# Mutating a minibinder against an Acidithiobacillus DUF4926 protein

The starting design was a helical minibinder of 71 residues that laid its third helix across strands of the target, a DUF4926 domain-containing protein from Acidithiobacillus. All structures and outcomes described here were computed, and none was measured in an experiment.

Target sequence, possibly one domain of the protein: MISELDTVILVKDRPHEGLVKGDVGSVVFIHEGSKAFEVEFTTLAGDPLGVLTLAEDEIRPVSARDVPHVRGITPVATKIISLACR

Starting binder sequence: PSAMERMVEMLVEELVRRRRIDTPEFRRQARESATEHYERYAGSGIFKSDEDLFRMLLNRSRLRMAQILAQ

The predicted pose of the binder on its target:
């Protein structure tokens, strides 16, 4: 069961949002009946990449057996496209 | 006061209460964080009520303040 402020893992690439499977996010809001989750993604420095509205099957809870991997963000033009960035 | 100013002040008071830190510097950082989150997400249209928006903004601000305090 996913709760507010849980750490979750993106389970599928989101190329339109510039995110990939395995990206780590935090649950910042749960819509009624757990129909959808607002998930914030950041860099390790805490820079916001965006907040996405995701269904339960688009994320999973972080596991104690997860081994973290890193990727750097790659600027595509003058800035990274994000739903929440301004 | 504007809707933004009212919600930001409510967020700051809740952050002060939760952290049990009431200093001018903490209040300043909390207000800056809350204002930033409000400006980025207010008007999105995805929340049914101001209460839901407040809860989401509070959680974002809680994450940000935890990050600042850990530095």
């Amino acid at each position: 069961m996913i709760s507010e402020l849980d750490t979750v893992i993106l389970v599928k690439d989101r190329p339109h949002e510039g995110l990939v499977k395995g990206d780590v996010g935090s649950v910042v809001f749960i819509h009624e009946g757990s129909k959808a989750f607002e998930v914030e993604f950041t860099t390790l420095a805490g820079d916001p990449l965006g907040v996405l509205t995701l269904a339960e099957d688009e994320i999973r809870p972080v596991s104690a057996r997860d081994v973290p991997h890193v990727r750097g963000i790659t600027p595509v033009a003058t800035k990274i496209i994000s739903l929440a960035c301004r | 006061p504007s809707a933004m100013e009212r919600m930001v002040e409510m967020l700051v008071e809740e952050l002060v209460r939760r952290r049990r830190i009431d200093t001018p510097e903490f209040r300043r950082q909390a207000r800056e964080s809350a204002t930033e989150h409000y400006e980025r997400y207010a008007g999105s249209g995805i929340f049914k009520s101001d209460e839901d928006l407040f809860r989401m903004l509070l959680n974002r601000s809680r994450l940000r303040m935890a990050q600042i305090l850990a530095q």

Along the binder's helix 3, Asp52, Arg55 and Met56 gathered around target Phe29, with Arg55 also forming a salt bridge to target Glu4. Binder Met56, Asn59 and Arg60 met target Val28, and Asn59 made hydrogen bonds to its backbone and to target Glu4. Binder Arg60 paired with target Glu40, while Leu63 rested on target Leu5.

Elsewhere in the binder, Tyr41 of helix 2 lay against target Val51. In the following loop, Ile46, Phe47 and Lys48 reached target Glu38, Phe29 and Glu32, respectively. Each mutant was made from and compared with the working design, meaning the best sequence up to that point. All mutations were in the binder.

## Asp52 to Lys and Arg60 to Lys

Mutating Asp52 to Lys and Arg60 to Lys made predicted affinity much lower. Asp52 had touched target Phe29, while Arg60 had lain across target Val28 and Val51 and formed a salt bridge with Glu40. The mutant could not be placed reliably, and the charge reversal at 52 could not be separated from the change of side chain at 60.

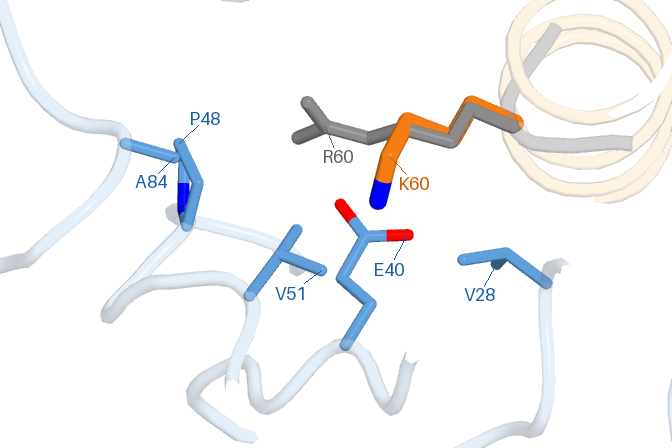
Arg60 to Lys, overlaid on the earlier pose, with the old side chain in gray, the new in orange, and target residues including Val28, Glu40 and Val51 in blue. In every panel, a dashed line is a polar contact in that particular model; some don't hold up in repeat predictions, and the text doesn't count them.

## Arg55 to His and Asn59 to Met

Predicted affinity fell sharply with Arg55 to His and Asn59 to Met. Both original residues had engaged target Glu4, through a salt bridge and a hydrogen bond respectively. No dependable pose emerged, but a shorter, mostly neutral histidine and a nonpolar methionine would be poorly equipped to hold that carboxylate.

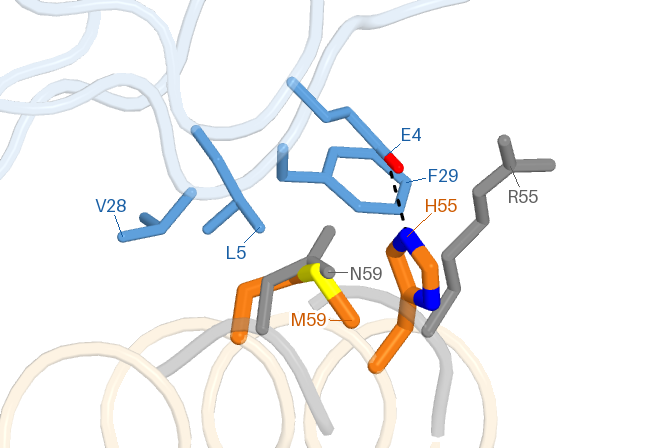
Arg55 to His and Asn59 to Met beside target Glu4, Leu5, Val28 and Phe29.

## Arg40 to Trp and Asp52 to Trp

The mutant combining Arg40 to Trp with Asp52 to Trp had far lower predicted affinity. Arg40, in helix 2, had only grazed target Ala84, whereas Asp52 had sat against target Phe29. Either bulky ring may have been hard to accommodate, though the new contacts were too uncertain to tell.

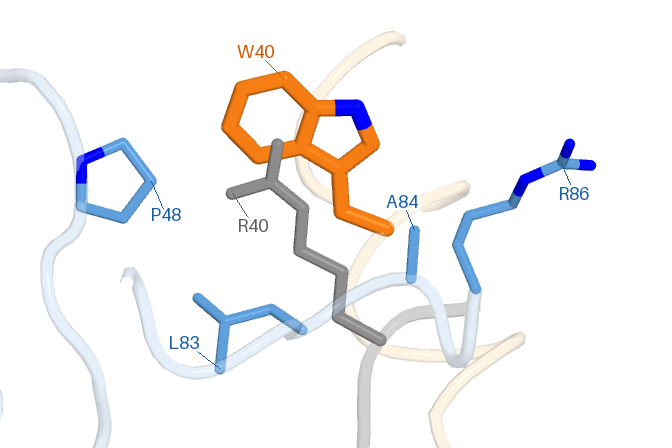
Arg40 to Trp with target Pro48, Leu83, Ala84 and Arg86.

## Phe47 to Val

Changing Phe47 to Val lowered predicted affinity. This loop phenylalanine had packed against target Phe29, and the mutant had no trustworthy placement. In the starting sequence, the smaller valine may have been unable to replace the contact between the aromatic residues.

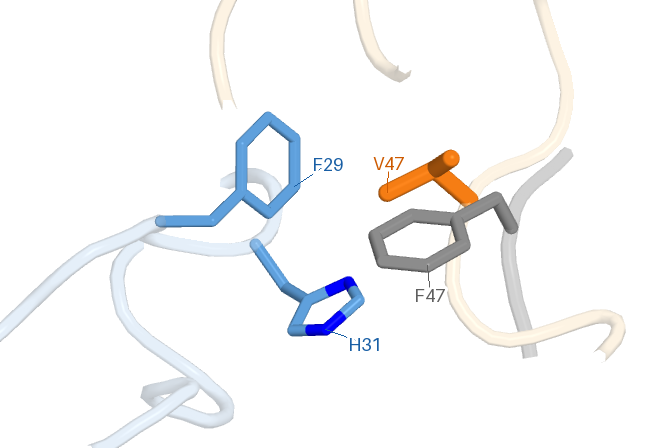
Phe47 to Val near target Phe29 and His31.

## Asn59 to Gly

Asn59 to Gly gave a much lower predicted affinity. The asparagine had nestled among target Glu4, Leu5 and Val28, hydrogen bonding to Glu4 and the Val28 backbone. Glycine has no side chain to make those bonds, and its flexibility tends to destabilize helices. Either effect could have contributed, since the mutant's position was unresolved.

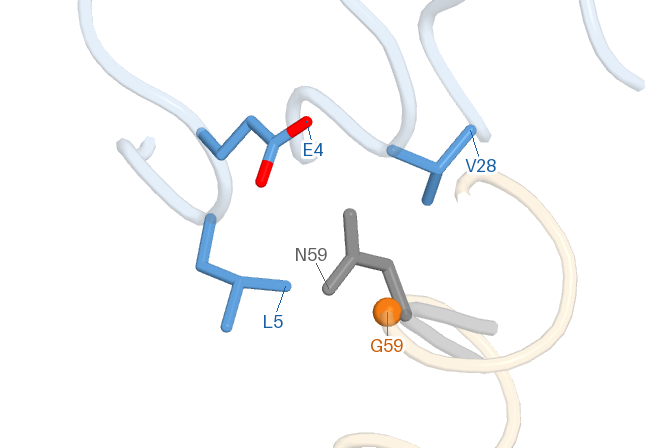
Asn59 to Gly, laid onto the earlier pose, with target Glu4, Leu5 and Val28.

## Asp52 to Asn and Arg60 to Ala

Together, Asp52 to Asn and Arg60 to Ala left predicted affinity lower. The first removed a charge beside target Phe29, and the second cut away most of a side chain that had reached target Val28, Glu40 and Val51. Lost packing was a plausible cause, but there was no reliable structure and neither mutation was tested alone.

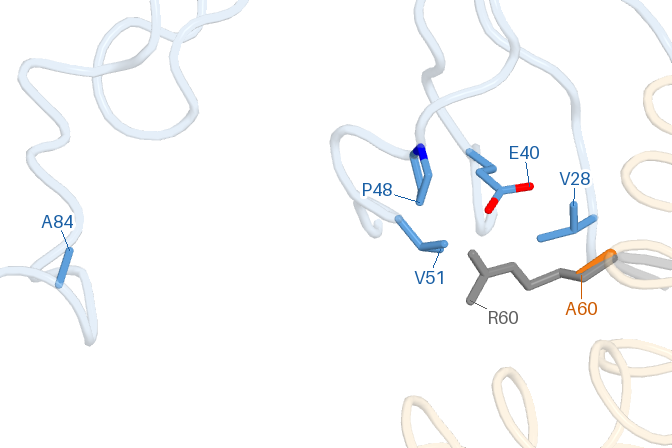
Arg60 to Ala facing target Val28, Glu40 and Val51.

## Tyr41 to Phe and Asn59 to Asp

With Tyr41 to Phe and Asn59 to Asp, predicted affinity was far lower. Position 41 kept the ring that had met target Val51 and lost only its hydroxyl. Position 59 exchanged an amide, able to donate hydrogen bonds, for a negative charge where target Glu4 had been its partner. Repulsion was a reasonable suspect, although the paired mutations and uncertain pose left it unproven.

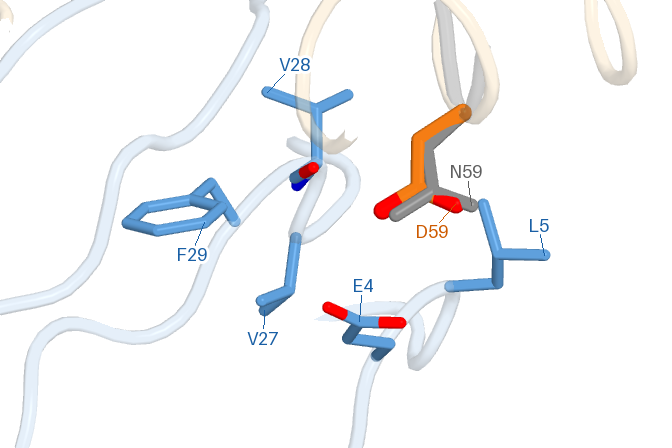
Asn59 to Asp, superimposed on the earlier pose, near target Glu4, Leu5 and Val28.

## Arg60 to Val

Arg60 to Val left predicted affinity about the same, and the mutation was not kept. Valine still touched target Val28 but gave up Val51 and the salt bridge to Glu40. Elsewhere, binder Arg40 gained contact with target Pro48, and binder Lys48 lost its salt bridge to target Glu32. The even result suggested that position 60 did not require a positive charge.

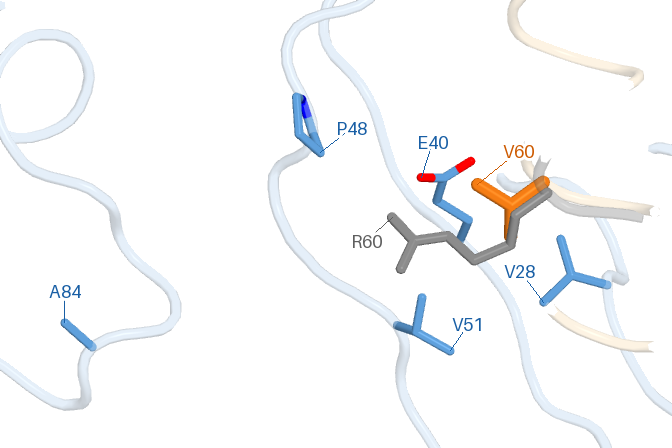
Arg60 to Val with target Val28, Glu40, Pro48 and Val51.

## Arg55 to Lys

Replacing Arg55 with Lys drove predicted affinity much lower. Arginine had packed against target Glu4 and Phe29 while forming a salt bridge with the glutamate, and the lysine mutant found no convincing pose. Charge alone was evidently insufficient. Arginine's longer reach and flat guanidinium group probably helped it serve an acidic and an aromatic neighbor at once.

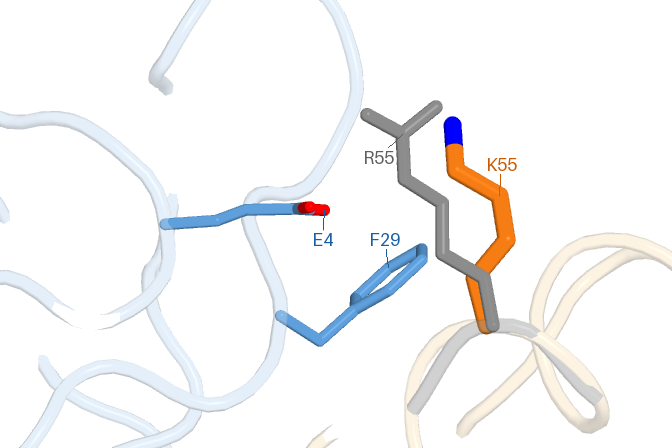
Arg55 to Lys beside target Glu4 and Phe29.

## Leu63 to Phe

Predicted affinity dropped steeply on mutating Leu63 to Phe. Leucine had made a hydrophobic contact from helix 3 to target Leu5. Phenylalanine is also nonpolar, so its larger, rigid ring was the likely difficulty, though no firm placement was available to show a clash.

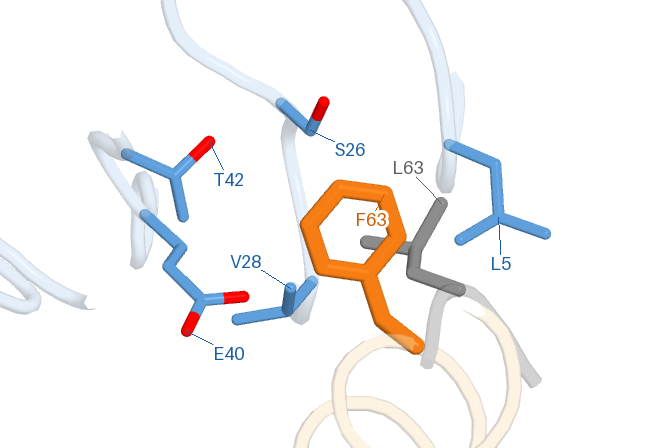
Leu63 to Phe near target Leu5, Ser26 and Val28.

## Arg60 to Tyr

The Arg60 to Tyr mutant had lower predicted affinity. Arginine's flexible chain had lain over target Val28 and Val51 while reaching Glu40, and tyrosine's contacts could not be established. Since valine had been tolerated without the salt bridge, the ring's shape seemed a better explanation than the missing charge.

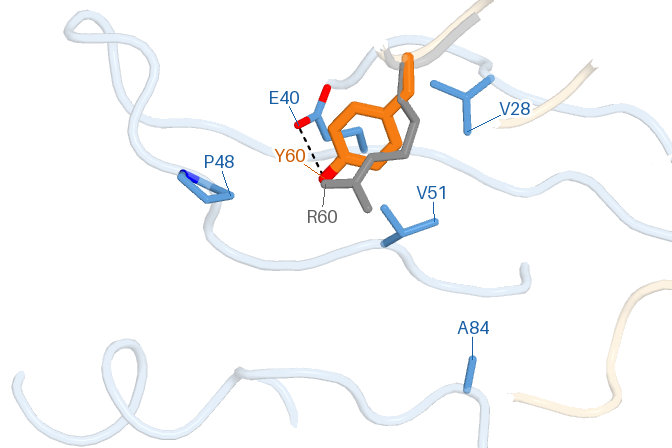
Arg60 to Tyr opposite target Val28, Glu40 and Val51.

## Arg40 to Lys and Leu63 to Glu

Pairing Arg40 to Lys with Leu63 to Glu lowered predicted affinity greatly. Arg40 had only skimmed target Ala84, and lysine preserved its charge. Glutamate put an acid where Leu63 had met the nonpolar target Leu5. That looked the costlier change chemically, but it was not isolated and the complex could not be modelled with confidence.

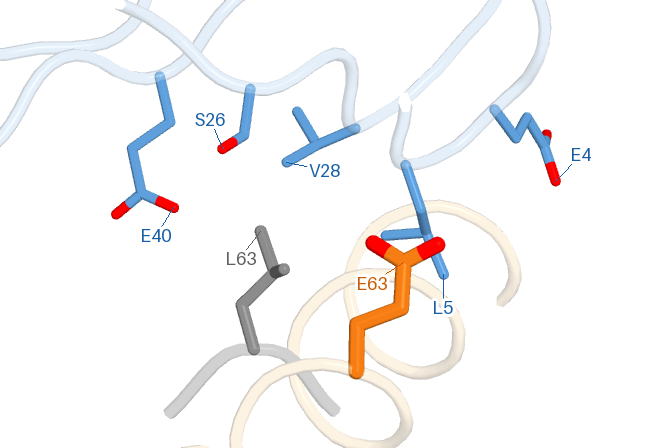
Leu63 to Glu, overlaid on the earlier pose, with target Glu4, Leu5, Ser26 and Glu40.

## Arg62 to Ile

Arg62 to Ile gave higher predicted affinity, and this mutant replaced the start as the working design. Arginine had just brushed target Leu5, and isoleucine made no persistent target contact at this stage. The contacts at this helix 3 position did not explain the gain.

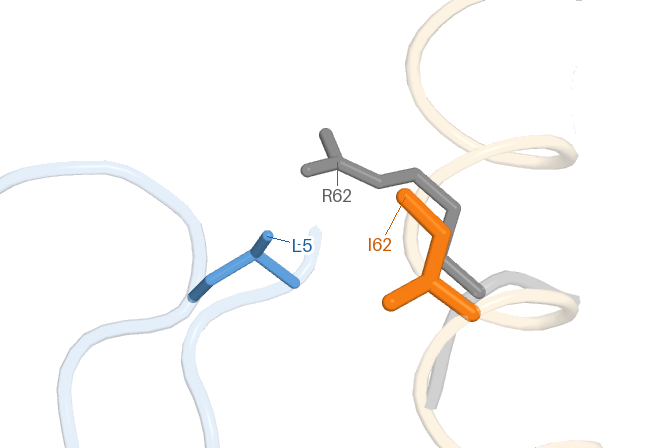
Arg62 to Ile with target Leu5.

## Ile46 to Val

Predicted affinity was essentially unchanged by Ile46 to Val, so isoleucine stayed. In the working design, this loop residue made only glancing contact with target His31, Glu38 and Arg86. Valine, one carbon smaller, still grazed the first two, suggesting that little depended on the extra carbon here.

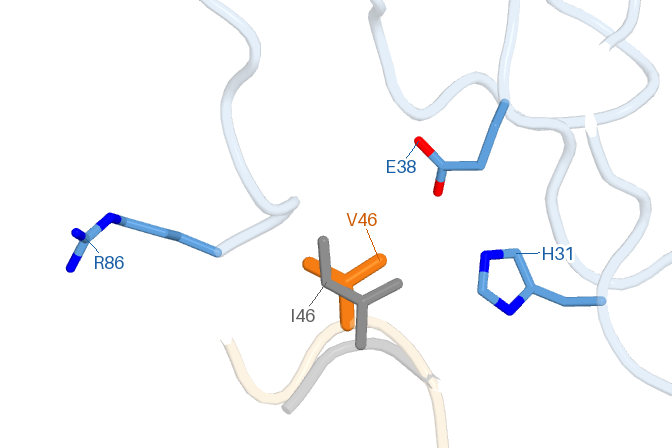
Ile46 to Val near target His31, Glu38 and Arg86.

## Arg60 to Leu

Mutating Arg60 to Leu made predicted affinity much higher, and Leu60 joined Ile62 in the working design. Leucine kept the contact with target Val28, lost Val51, and packed against Glu40 in place of the salt bridge. Binder Ile46 and Met56 also gained packing against target Glu38.

A glutamate has nonpolar carbons below its charged tip, and an exposed salt bridge often yields little because both partners must shed water. Leucine may therefore have suited this patch by covering more of it than valine, without the rigid bulk of tyrosine.

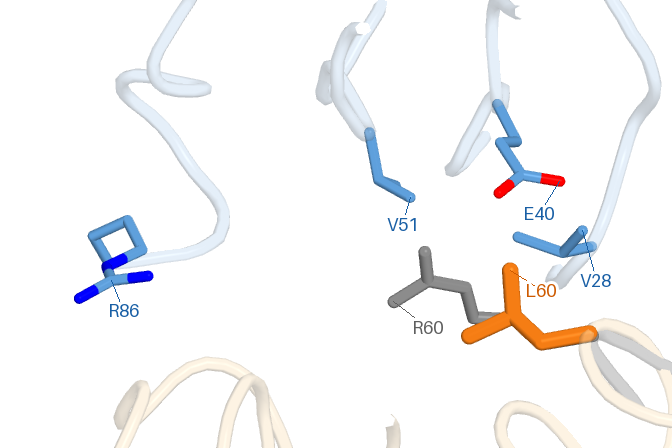
Arg60 to Leu with target Val28, Glu40, Val51 and Arg86.

## Arg55 to Tyr and Leu60 to Tyr

Arg55 to Tyr combined with Leu60 to Tyr gave far lower predicted affinity. The mutant, which had no credible pose, lacked both the arginine that had held target Glu4 and Phe29 and the leucine that had fitted against target Val28 and Glu40. Earlier single mutants suggested that both changes could have hurt.

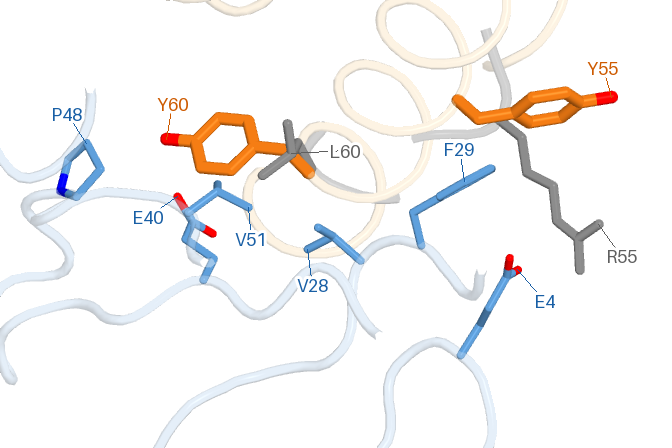
Arg55 to Tyr and Leu60 to Tyr near target Glu4, Val28, Phe29 and Glu40.

## Arg20 to Gly and Phe47 to Val

Predicted affinity rose with Arg20 to Gly and Phe47 to Val, and both were carried forward. Loop position 20 had no lasting target contact before or after. Phe47 had by now lost steady contact too, whereas Val47 packed against target Phe29. Binder Met56 meanwhile lost its contact with target Glu38.

Phe47 to Val alone had lowered predicted affinity in the starting design. The intervening mutations may have changed how its loop sat, or glycine may have eased the turn at position 20. Neither mutation could be credited separately.

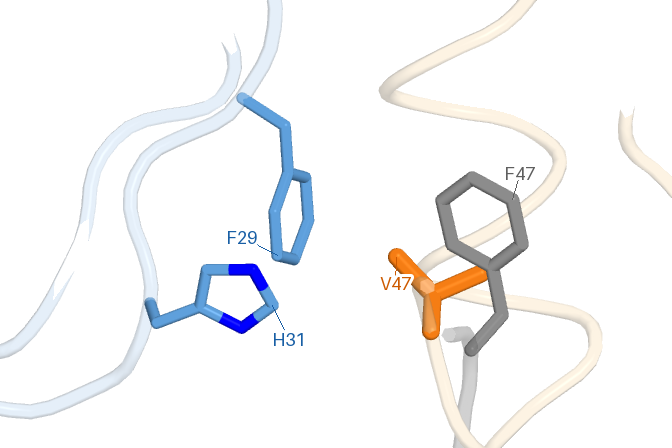
Phe47 to Val beside target Phe29 and His31.

## Met56 to Trp and Asn59 to Leu

The mutant carrying Met56 to Trp and Asn59 to Leu had much lower predicted affinity and was set aside. Flexible Met56 had fitted against target Val28 and Phe29, while Asn59 had hydrogen bonded to target Glu4 and the Val28 backbone. Tryptophan may have crowded the site, and a leucine side chain cannot make those bonds, but the new arrangement remained undetermined.

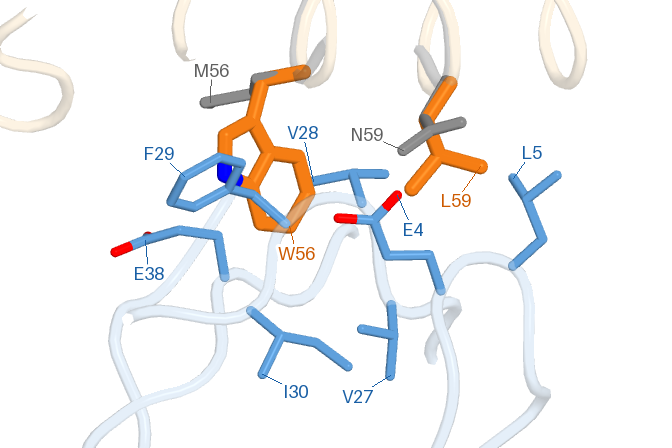
Met56 to Trp and Asn59 to Leu, laid onto the earlier pose, with target Glu4, Leu5, Val28 and Phe29.

## The final design

The best design overall carried Arg20 to Gly, Phe47 to Val, Arg60 to Leu and Arg62 to Ile. Its predicted affinity was much higher than that of the start, and its interface was modelled with confidence.

Final binder sequence: PSAMERMVEMLVEELVRRRGIDTPEFRRQARESATEHYERYAGSGIVKSDEDLFRMLLNLSILRMAQILAQ

In this complex, binder Ile62 packed against target Leu5, and binder Leu63 touched both Leu5 and Ser26 of the target. Binder Arg55 also made a hydrogen bond to the backbone of target Ile30. Farther along the helix, Gln67 hydrogen bonded to the backbone of target Ala45 and rested against its neighbor Gly46.

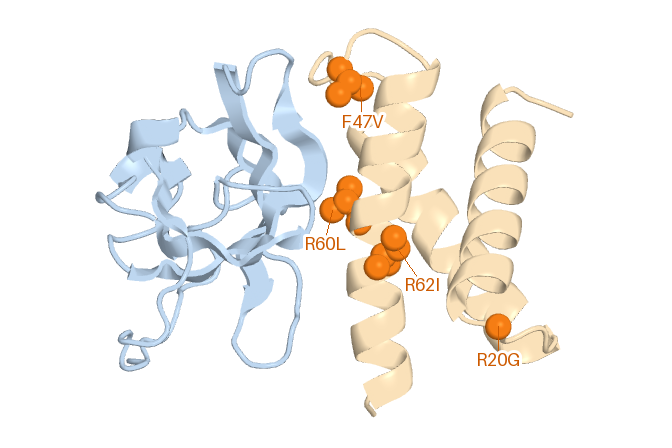
The whole final complex, with the target in pale blue, the binder in pale orange and side chains that differ from the start as orange spheres.

## What this target wants from a binder

The predictions favored a helix combining specific polar contacts with closely fitted nonpolar ones. The polar side chains were arginine at binder position 55, against target Glu4 and Phe29, and asparagine at 59, linking target Glu4 and the Val28 backbone. Every mutant that altered either had much lower predicted affinity, even when lysine preserved the charge at 55.

Around them, the predictions favored medium-sized nonpolar side chains: leucine at 60 against target Val28 and Glu40, and leucine at 63 against target Leu5. Isoleucine was preferred to arginine at 62, and binder Met56 covered target Val28 and Phe29, although it was never varied alone. Binder Tyr41, Ile46, Val47 and Asp52 completed the patch over target Val51, Glu38 and Phe29, with valine at 47 favored only alongside other mutations.

The predictions argued against tyrosine at 60 and phenylalanine at 63. Less directly, through paired mutations, they also disfavored acids at 59 or 63, tryptophan at 56 and the replacements tried for Asp52.